Substitutions in a minibinder against a GNAT acetyltransferase

The target is a GNAT family acetyltransferase from Pseudoramibacter alactolyticus, or possibly one domain of it. The site is an exposed strand near its N terminus and a neighboring helix.

Target sequence: MKGRFEIVEIRMQAGLPPDARTIRQTVFVDEQGFHDEFDALDKTATHLVAYENNQAVGCCRFYRDASGAYHIGRIAVIRTHRGEGFGAQMVMAAEKVLKGRGVPILQLSAQVRVQSFYEKLGYAAKGENYLDEFCEHITMEKTLA

Starting binder, 63 residues: QNENSLITFIILISPDGRRIDIIIEYDLDTGELTIRIYIYENGRLVEKREFDTLEAAAEFLSQ

Backbone model:
């Protein structure tokens, strides 16, 4: 296995893991300057943390809203590990779990500057750009069927 | 609405185009263990298996 495989471990659980809290603090608050990053959904959402060599390198979460629609968000990778596919791996892992549960559509709110990342994963823009704090965002969705 | 499970993905990617996704799910409400294994060659799913013990899954992977 050494030198022949890349190994990525992704752990999922209900409720906010400490490693996800740390990554979101670093990426969204310290680097990007967002306020009120943590919210009530953190208590009930399903959280993912990606690991490489026992280091937590990325996180995201998904949840079901009151209408029954599923959303993924809070997608972050630590700076030293960006561009290595961890974001895509976490999103695809979430999609595989949700598809196995019969979820037909997964939605997200993307910062417009990274819209192309989600387009490569099969997400399509829905609606117009909107401002969330200081960043433009767009709703995107993907059919999981 | 909360799925009360622990899920671990182990993703093995080789440079020759082979990928193995191992999904280990432990249901915290029932105690049930499910292991799903997906094997891809050059991006194409070539095998999908499900096991209820780590031992059976490991035996399959050793073949």
């Amino acid at each position: 296995m050494k030198g022949r495989f890349e190994i990525v471990e992704i752990r999922m659980q209900a409720g906010l893991p400490p490693d996800a809290r740390t990554i979101r603090q670093t990426v969204f608050v310290d680097e990007q300057g967002f306020h009120d990053e943590f919210d009530a959904l953190d208590k009930t959402a399903t959280h993912l943390v990606a690991y490489e060599n026992n280091q937590a390198v990325g996180c995201c979460r998904f949840y079901r809203d009151a209408s029954g629609a599923y959303h993924i968000g809070r997608i972050a990778v630590i700076r030293t590990h960006r561009g290595e596919g961890f974001g895509a791996q976490m999103v695809m892992a979430a999609e595989k779990v949700l598809k196995g549960r019969g979820v037909p559509i997964l939605q997200l709110s993307a910062q417009v500057r990274v819209q192309s990342f989600y387009e490569k994963l099969g997400y399509a823009a829905k609606g117009e750009n909107y401002l969330d704090e200081f960043c433009e965002h767009i709703t995107m969705e993907k059919t999981l069927a | 609405q909360n799925e009360n499970s622990l899920i671990t993905f182990i993703i093995l990617i080789s440079p020759d185009g082979r990928r193995i996704d191992i999904i280990i799910e432990y249901d915290l409400d029932t105690g049930e263990l499910t292991i799903r294994i997906y094997i891809y060659e050059n991006g194409r799913l070539v095998e999908k298996r499900e096991f209820d013990t780590l031992e059976a899954a490991a035996e399959f992977l050793s073949q």

The binder's first strand pairs with target strand E6 to Q13, and side chains from its sheet meet the target helix, Q89 to R101. All structures and binding outcomes here are computed predictions, not measurements. Each trial modifies the working design, the best so far.

The first trial, L6D, is predicted to help binding. Both leucine and aspartate only graze target M12 and Q13 from the start of the binder's first strand, so the contacts do not explain the gain. D6 is carried forward.

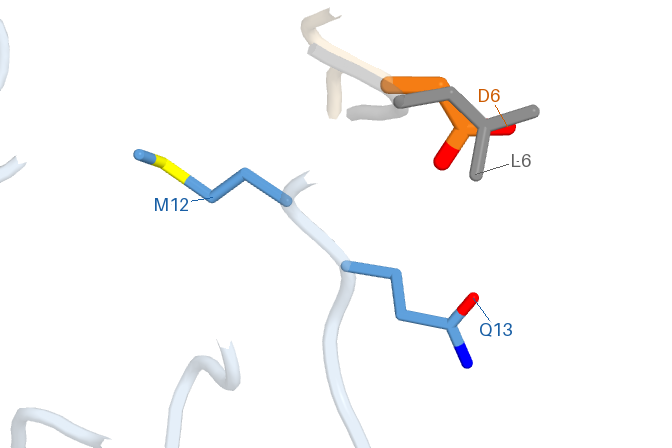
L6D beside target M12 and Q13, with the old side chain gray, the new one orange and target residues blue. Dashes in these pictures mark polar contacts in a single prediction; the text follows the consensus of the predictions, so the two can differ.

The variant with E3D, R19A, I20V and Y38R is predicted to bind far worse and is dropped. Binder D3 makes a salt bridge to target R101, where glutamate only packed. But A19 loses the hydrogen bond to target Q89, V20 and R38 give up faint contacts with target F5 and K96 respectively, and binder I23 leaves that lysine. An arginine near it may also be electrostatically unwelcome.

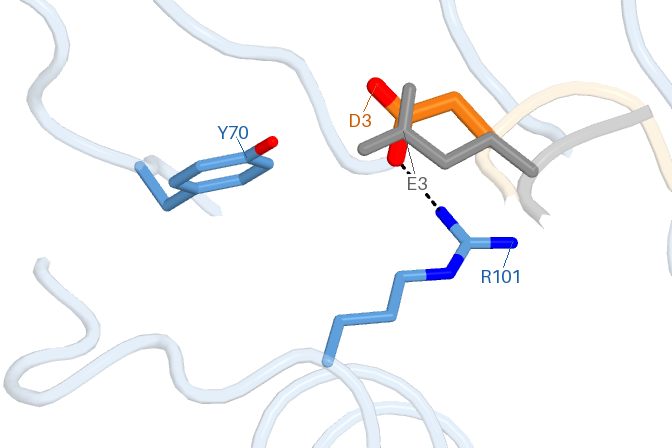
E3D with target Y70 and R101.

With I13R, S14A and Y38E, modelled binding improves greatly. Binder position 13 keeps its backbone hydrogen bond to target E6, and position 14 still packs on target F5. On the third strand, E38 forms a salt bridge with target K96, which tyrosine hardly reached. Binder F9 also gains packing on that lysine, while binder R19 and D21 lose their bonds to target Q89 and K96. The new charge pair is a plausible cause, though it is not isolated. All three substitutions stay.

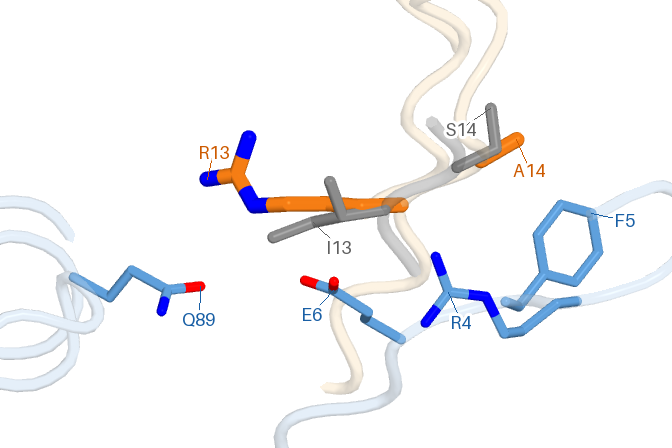
I13R and S14A with target R4, F5, E6 and Q89.

Relative to this working design, I10L leaves predicted binding about the same. Isoleucine brushes target I7, V8 and E9, whereas leucine rests against E9, apparently to little benefit. It is not adopted.

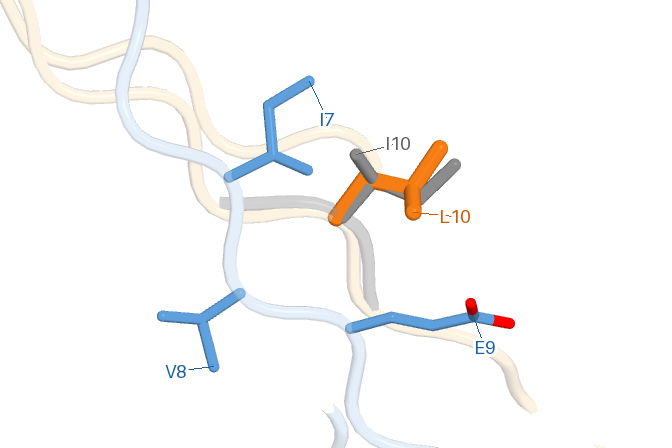
I10L alone, with target I7, V8 and E9.

Combining Q1S, E3P, I10L and E41I increases predicted binding. In the binder's N-terminal loop, S1 hydrogen-bonds to target R101, which glutamine scarcely touched, and P3 packs there as glutamate did. L10 again meets target E9, and position 41 has no steady contact either way. Since I10L alone was neutral, the gain may come from a better-seated loop. This becomes the working design.

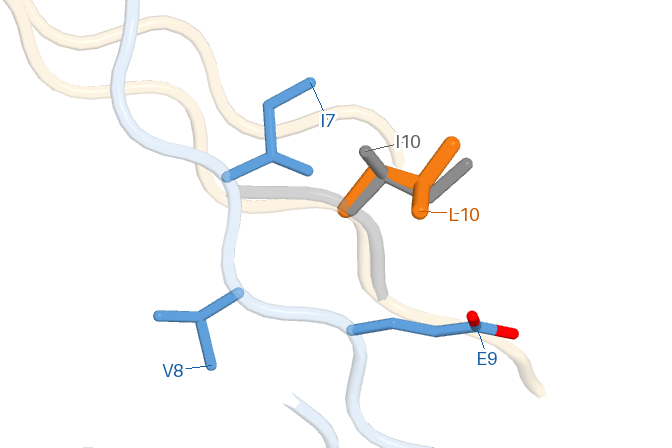
I10L within the combined variant, with target I7, V8 and E9.

The P3Y, R13V and E38D variant is predicted to be a weaker binder and is set aside. The substituted positions keep their contacts with target R101, E6 and K96, and binder D21 and E25 add salt bridges to target K96 and R101. However, binder S1 and N2 lose their hydrogen bonds to target R101, and binder F9 slips off target V97. Extra charge pairs seem not to compensate.

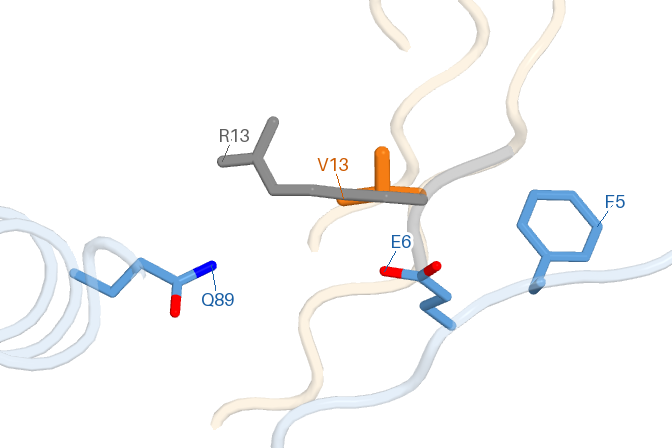
R13V with target F5, E6 and Q89.

Together, P3E, F9Y, L10R and I11W hurt predicted binding badly and are discarded. Binder E3 trades packing on target R101 for a hydrogen bond to Y70, R10 adds a salt bridge to target E9, and W11 packs on target V8 as well as Q89. Yet Y9 exchanges target V97 for I10, and binder I20 leaves target F5. A hydroxyl and a bulky indole may fit poorly between strand and helix.

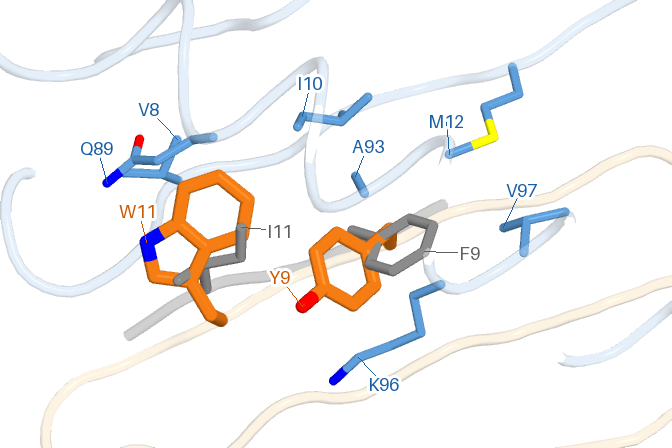
F9Y and I11W with target V8, I10, Q89, A93, K96 and V97.

The variant carrying L12P, R13P, A14I and P15H is predicted to bind far worse, with no reliable docking position, and is dropped. In the working design, binder L12 and A14 cover target F5, L12 also meets target I7, and R13 pairs with target E6. Proline has no amide hydrogen to donate and distorts strands, so two in succession probably break this pairing.

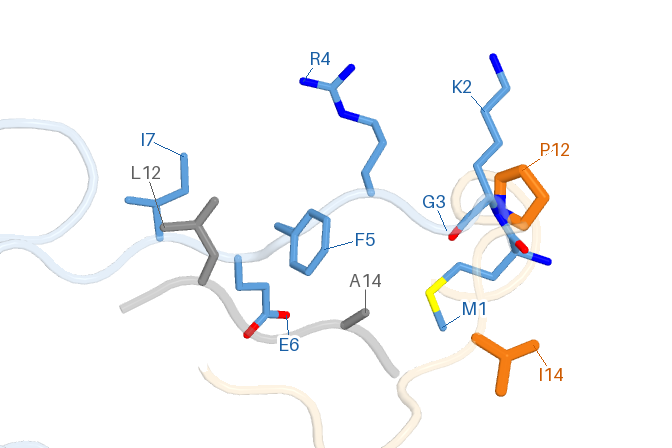
A14I and L12P, overlaid on the working design's pose, with target M1 to I7.

With T8Y, F9N and I20W, computed binding is severely compromised, so none is kept. Binder Y8 packs on target R11 instead of E9, and W20 stays on target F5. N9 retains the backbone hydrogen bond to target I10 but loses all the phenylalanine's packing on target A93, K96 and V97. A small polar side chain probably leaves that largely nonpolar patch uncovered.

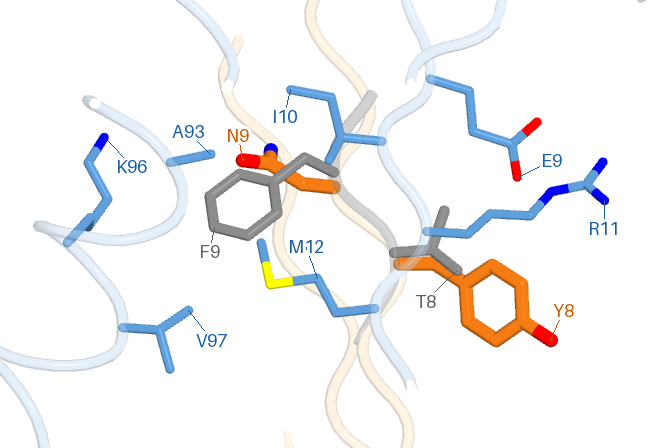
F9N and T8Y with target E9 to M12, A93, K96 and V97.

F9W, I11V and I23A strongly disfavor the modelled complex and are not retained. Binder W9 gains target I10 and M12 but leaves K96. The shorter V11 and A23 no longer reach target Q89 and K96, respectively, and binder I7 comes off target V97. The strands still pair, which suggests that pairing needs support from close packing on the helix.

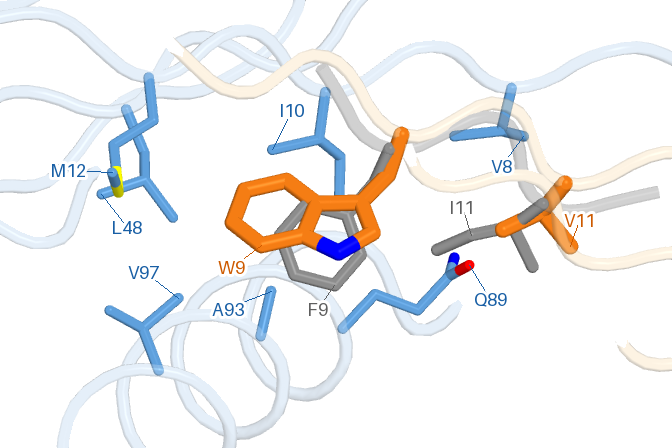
F9W and I11V with target V8, I10, M12, Q89, A93 and V97.

L10V makes no appreciable change to predicted binding. Valine gives up leucine's packing on target E9 and merely skims target I7 and V8. As with isoleucine earlier, the choice of aliphatic side chain seems to matter little here. L10 remains.

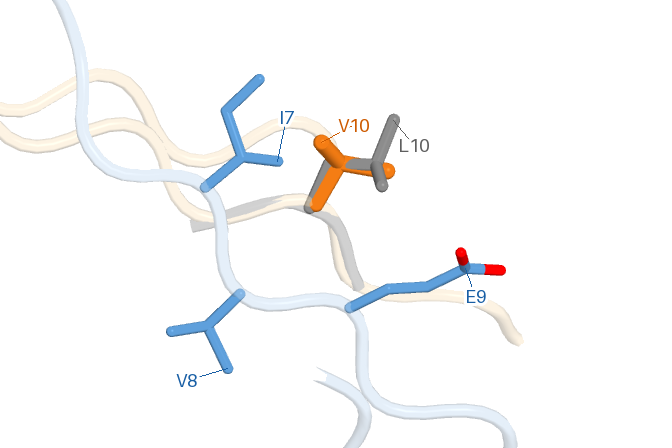
L10V with target I7, V8 and E9.

The S1E, I11E, R18F and D21Q variant is predicted to be much the weaker binder and is dropped. Binder F18 packs on target F5, which arginine only grazed, and Q21 gains a hydrogen bond to target K96. But binder E1 and N2 let go of target R101, and E11 loses isoleucine's packing on target Q89 while keeping its backbone bond. Putting a carboxylate in that packing position may be costly.

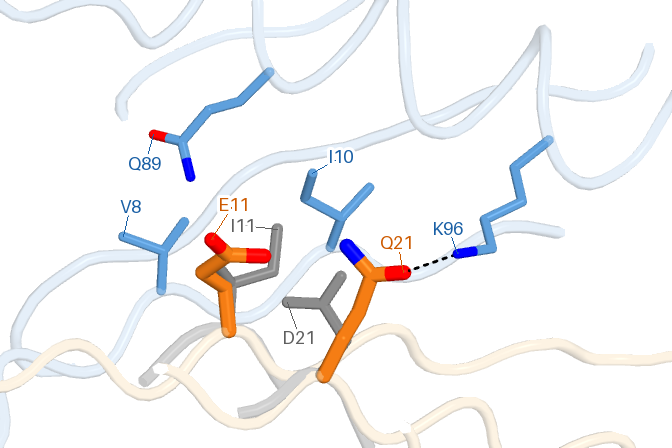
I11E and D21Q with target V8, I10, Q89 and K96.

F9N, I11E, A14T and E38F together greatly weaken predicted binding and are also discarded. No dependable pose emerges, so new contacts cannot be read. The set replaces two hydrophobic side chains facing the target helix, alters a contact with target F5 and removes the charge paired with target K96, plausibly leaving too little to hold the binder.

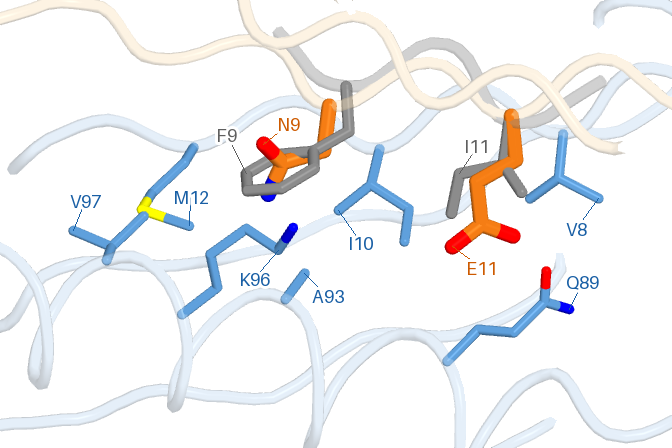
F9N and I11E, overlaid on the working design's pose, with target V8, I10, Q89, A93, K96 and V97.

The variant with D6N, I11R and L12A is predicted to bind far worse and is not kept. Binder N6 stays peripheral, and A12 keeps target F5 but loses I7. R11 abandons packing on target Q89 and brings a positive charge near target K96, a likely repulsion. The loop's hydrogen bonds to target R101 and binder F9's contact with target V97 also disappear.

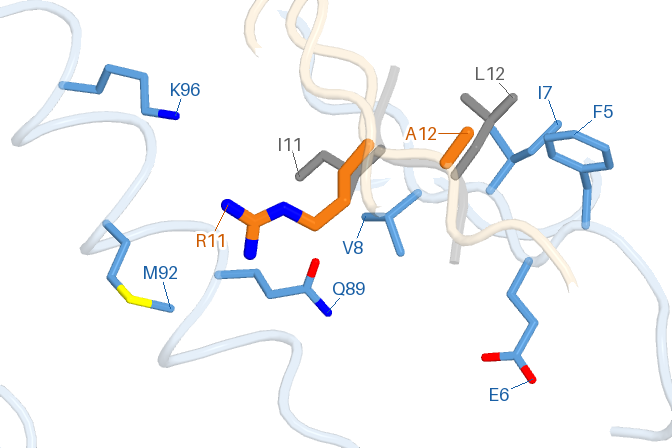
I11R and L12A with target F5 to V8, Q89, M92 and K96.

With R13A, predicted binding is essentially untouched. The backbone hydrogen bond to target E6 survives, so the arginine side chain appears dispensable. Binder L12 loses its packing on target I7, apparently at little cost. The working design keeps R13.

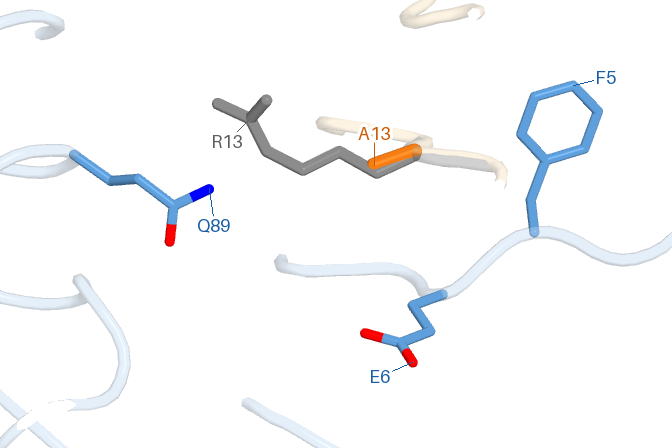
R13A with target F5, E6 and Q89.

S1A, D6E, T8F and F9Y disfavor the predicted complex and are not adopted. Binder A1 has no hydroxyl for target R101, and binder N2 loses its bond there too, although E25 gains a salt bridge. Binder E6 remains marginal, F8 shifts from target E9 to R11, and Y9 again loses target V97 while gaining I10 and M12. The released loop and altered ring packing could both contribute.

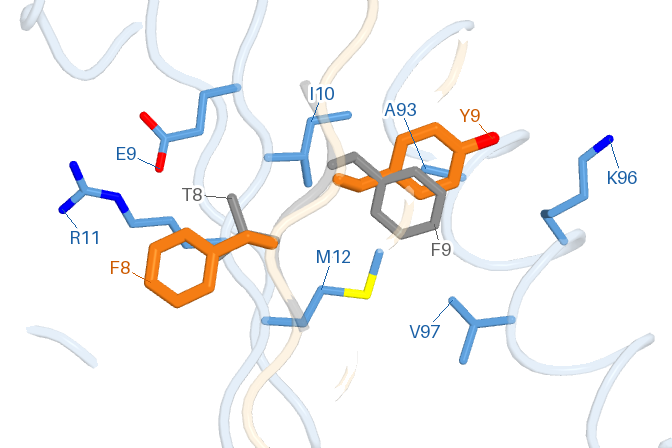
F9Y and T8F with target E9 to M12, A93, K96 and V97.

The best design overall comes from the fifth trial and carries Q1S, E3P, L6D, I10L, I13R, S14A, Y38E and E41I. It is predicted to bind far better than the start, with a confidently modelled interface.

Final binder: SNPNSDITFLILRAPDGRRIDIIIEYDLDTGELTIRIEIYINGRLVEKREFDTLEAAAEFLSQ

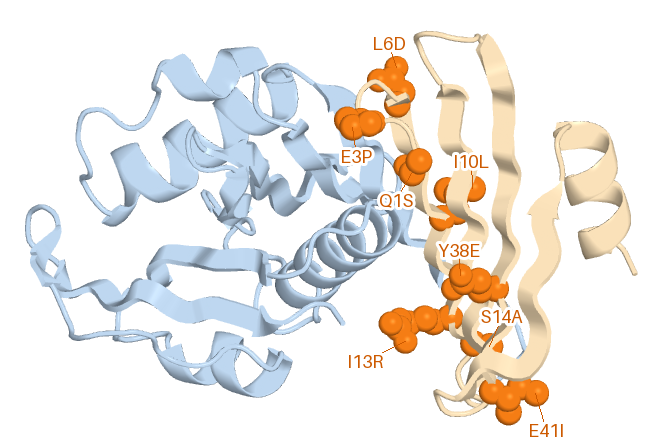
The final complex, with the target pale blue, the binder pale orange and side chains that differ from the start as orange spheres.

The predictions favor a binder that extends the target's sheet, with positions 7, 9, 11 and 13 pairing through the backbone with target M12, I10, V8 and E6. They favor hydrophobic side chains of fitting size: I7 on target M12 and V97, F9 on target A93, K96 and V97, and I11 on target Q89. Every variant altering binder position 9 or 11 fares worse, although none changes either alone. Binder L12, A14 and I20 cover target F5, while position 10 tolerates isoleucine, leucine or valine, and position 13 accepts alanine.

Along the helix, the predictions favor binder E38 and I23 against target K96, and an S1, N2 and P3 loop holding target R101. They argue against prolines in the pairing strand, polar or bulkier replacements at binder positions 9 and 11, positive charge near target K96, and salt bridges gained at the expense of packing.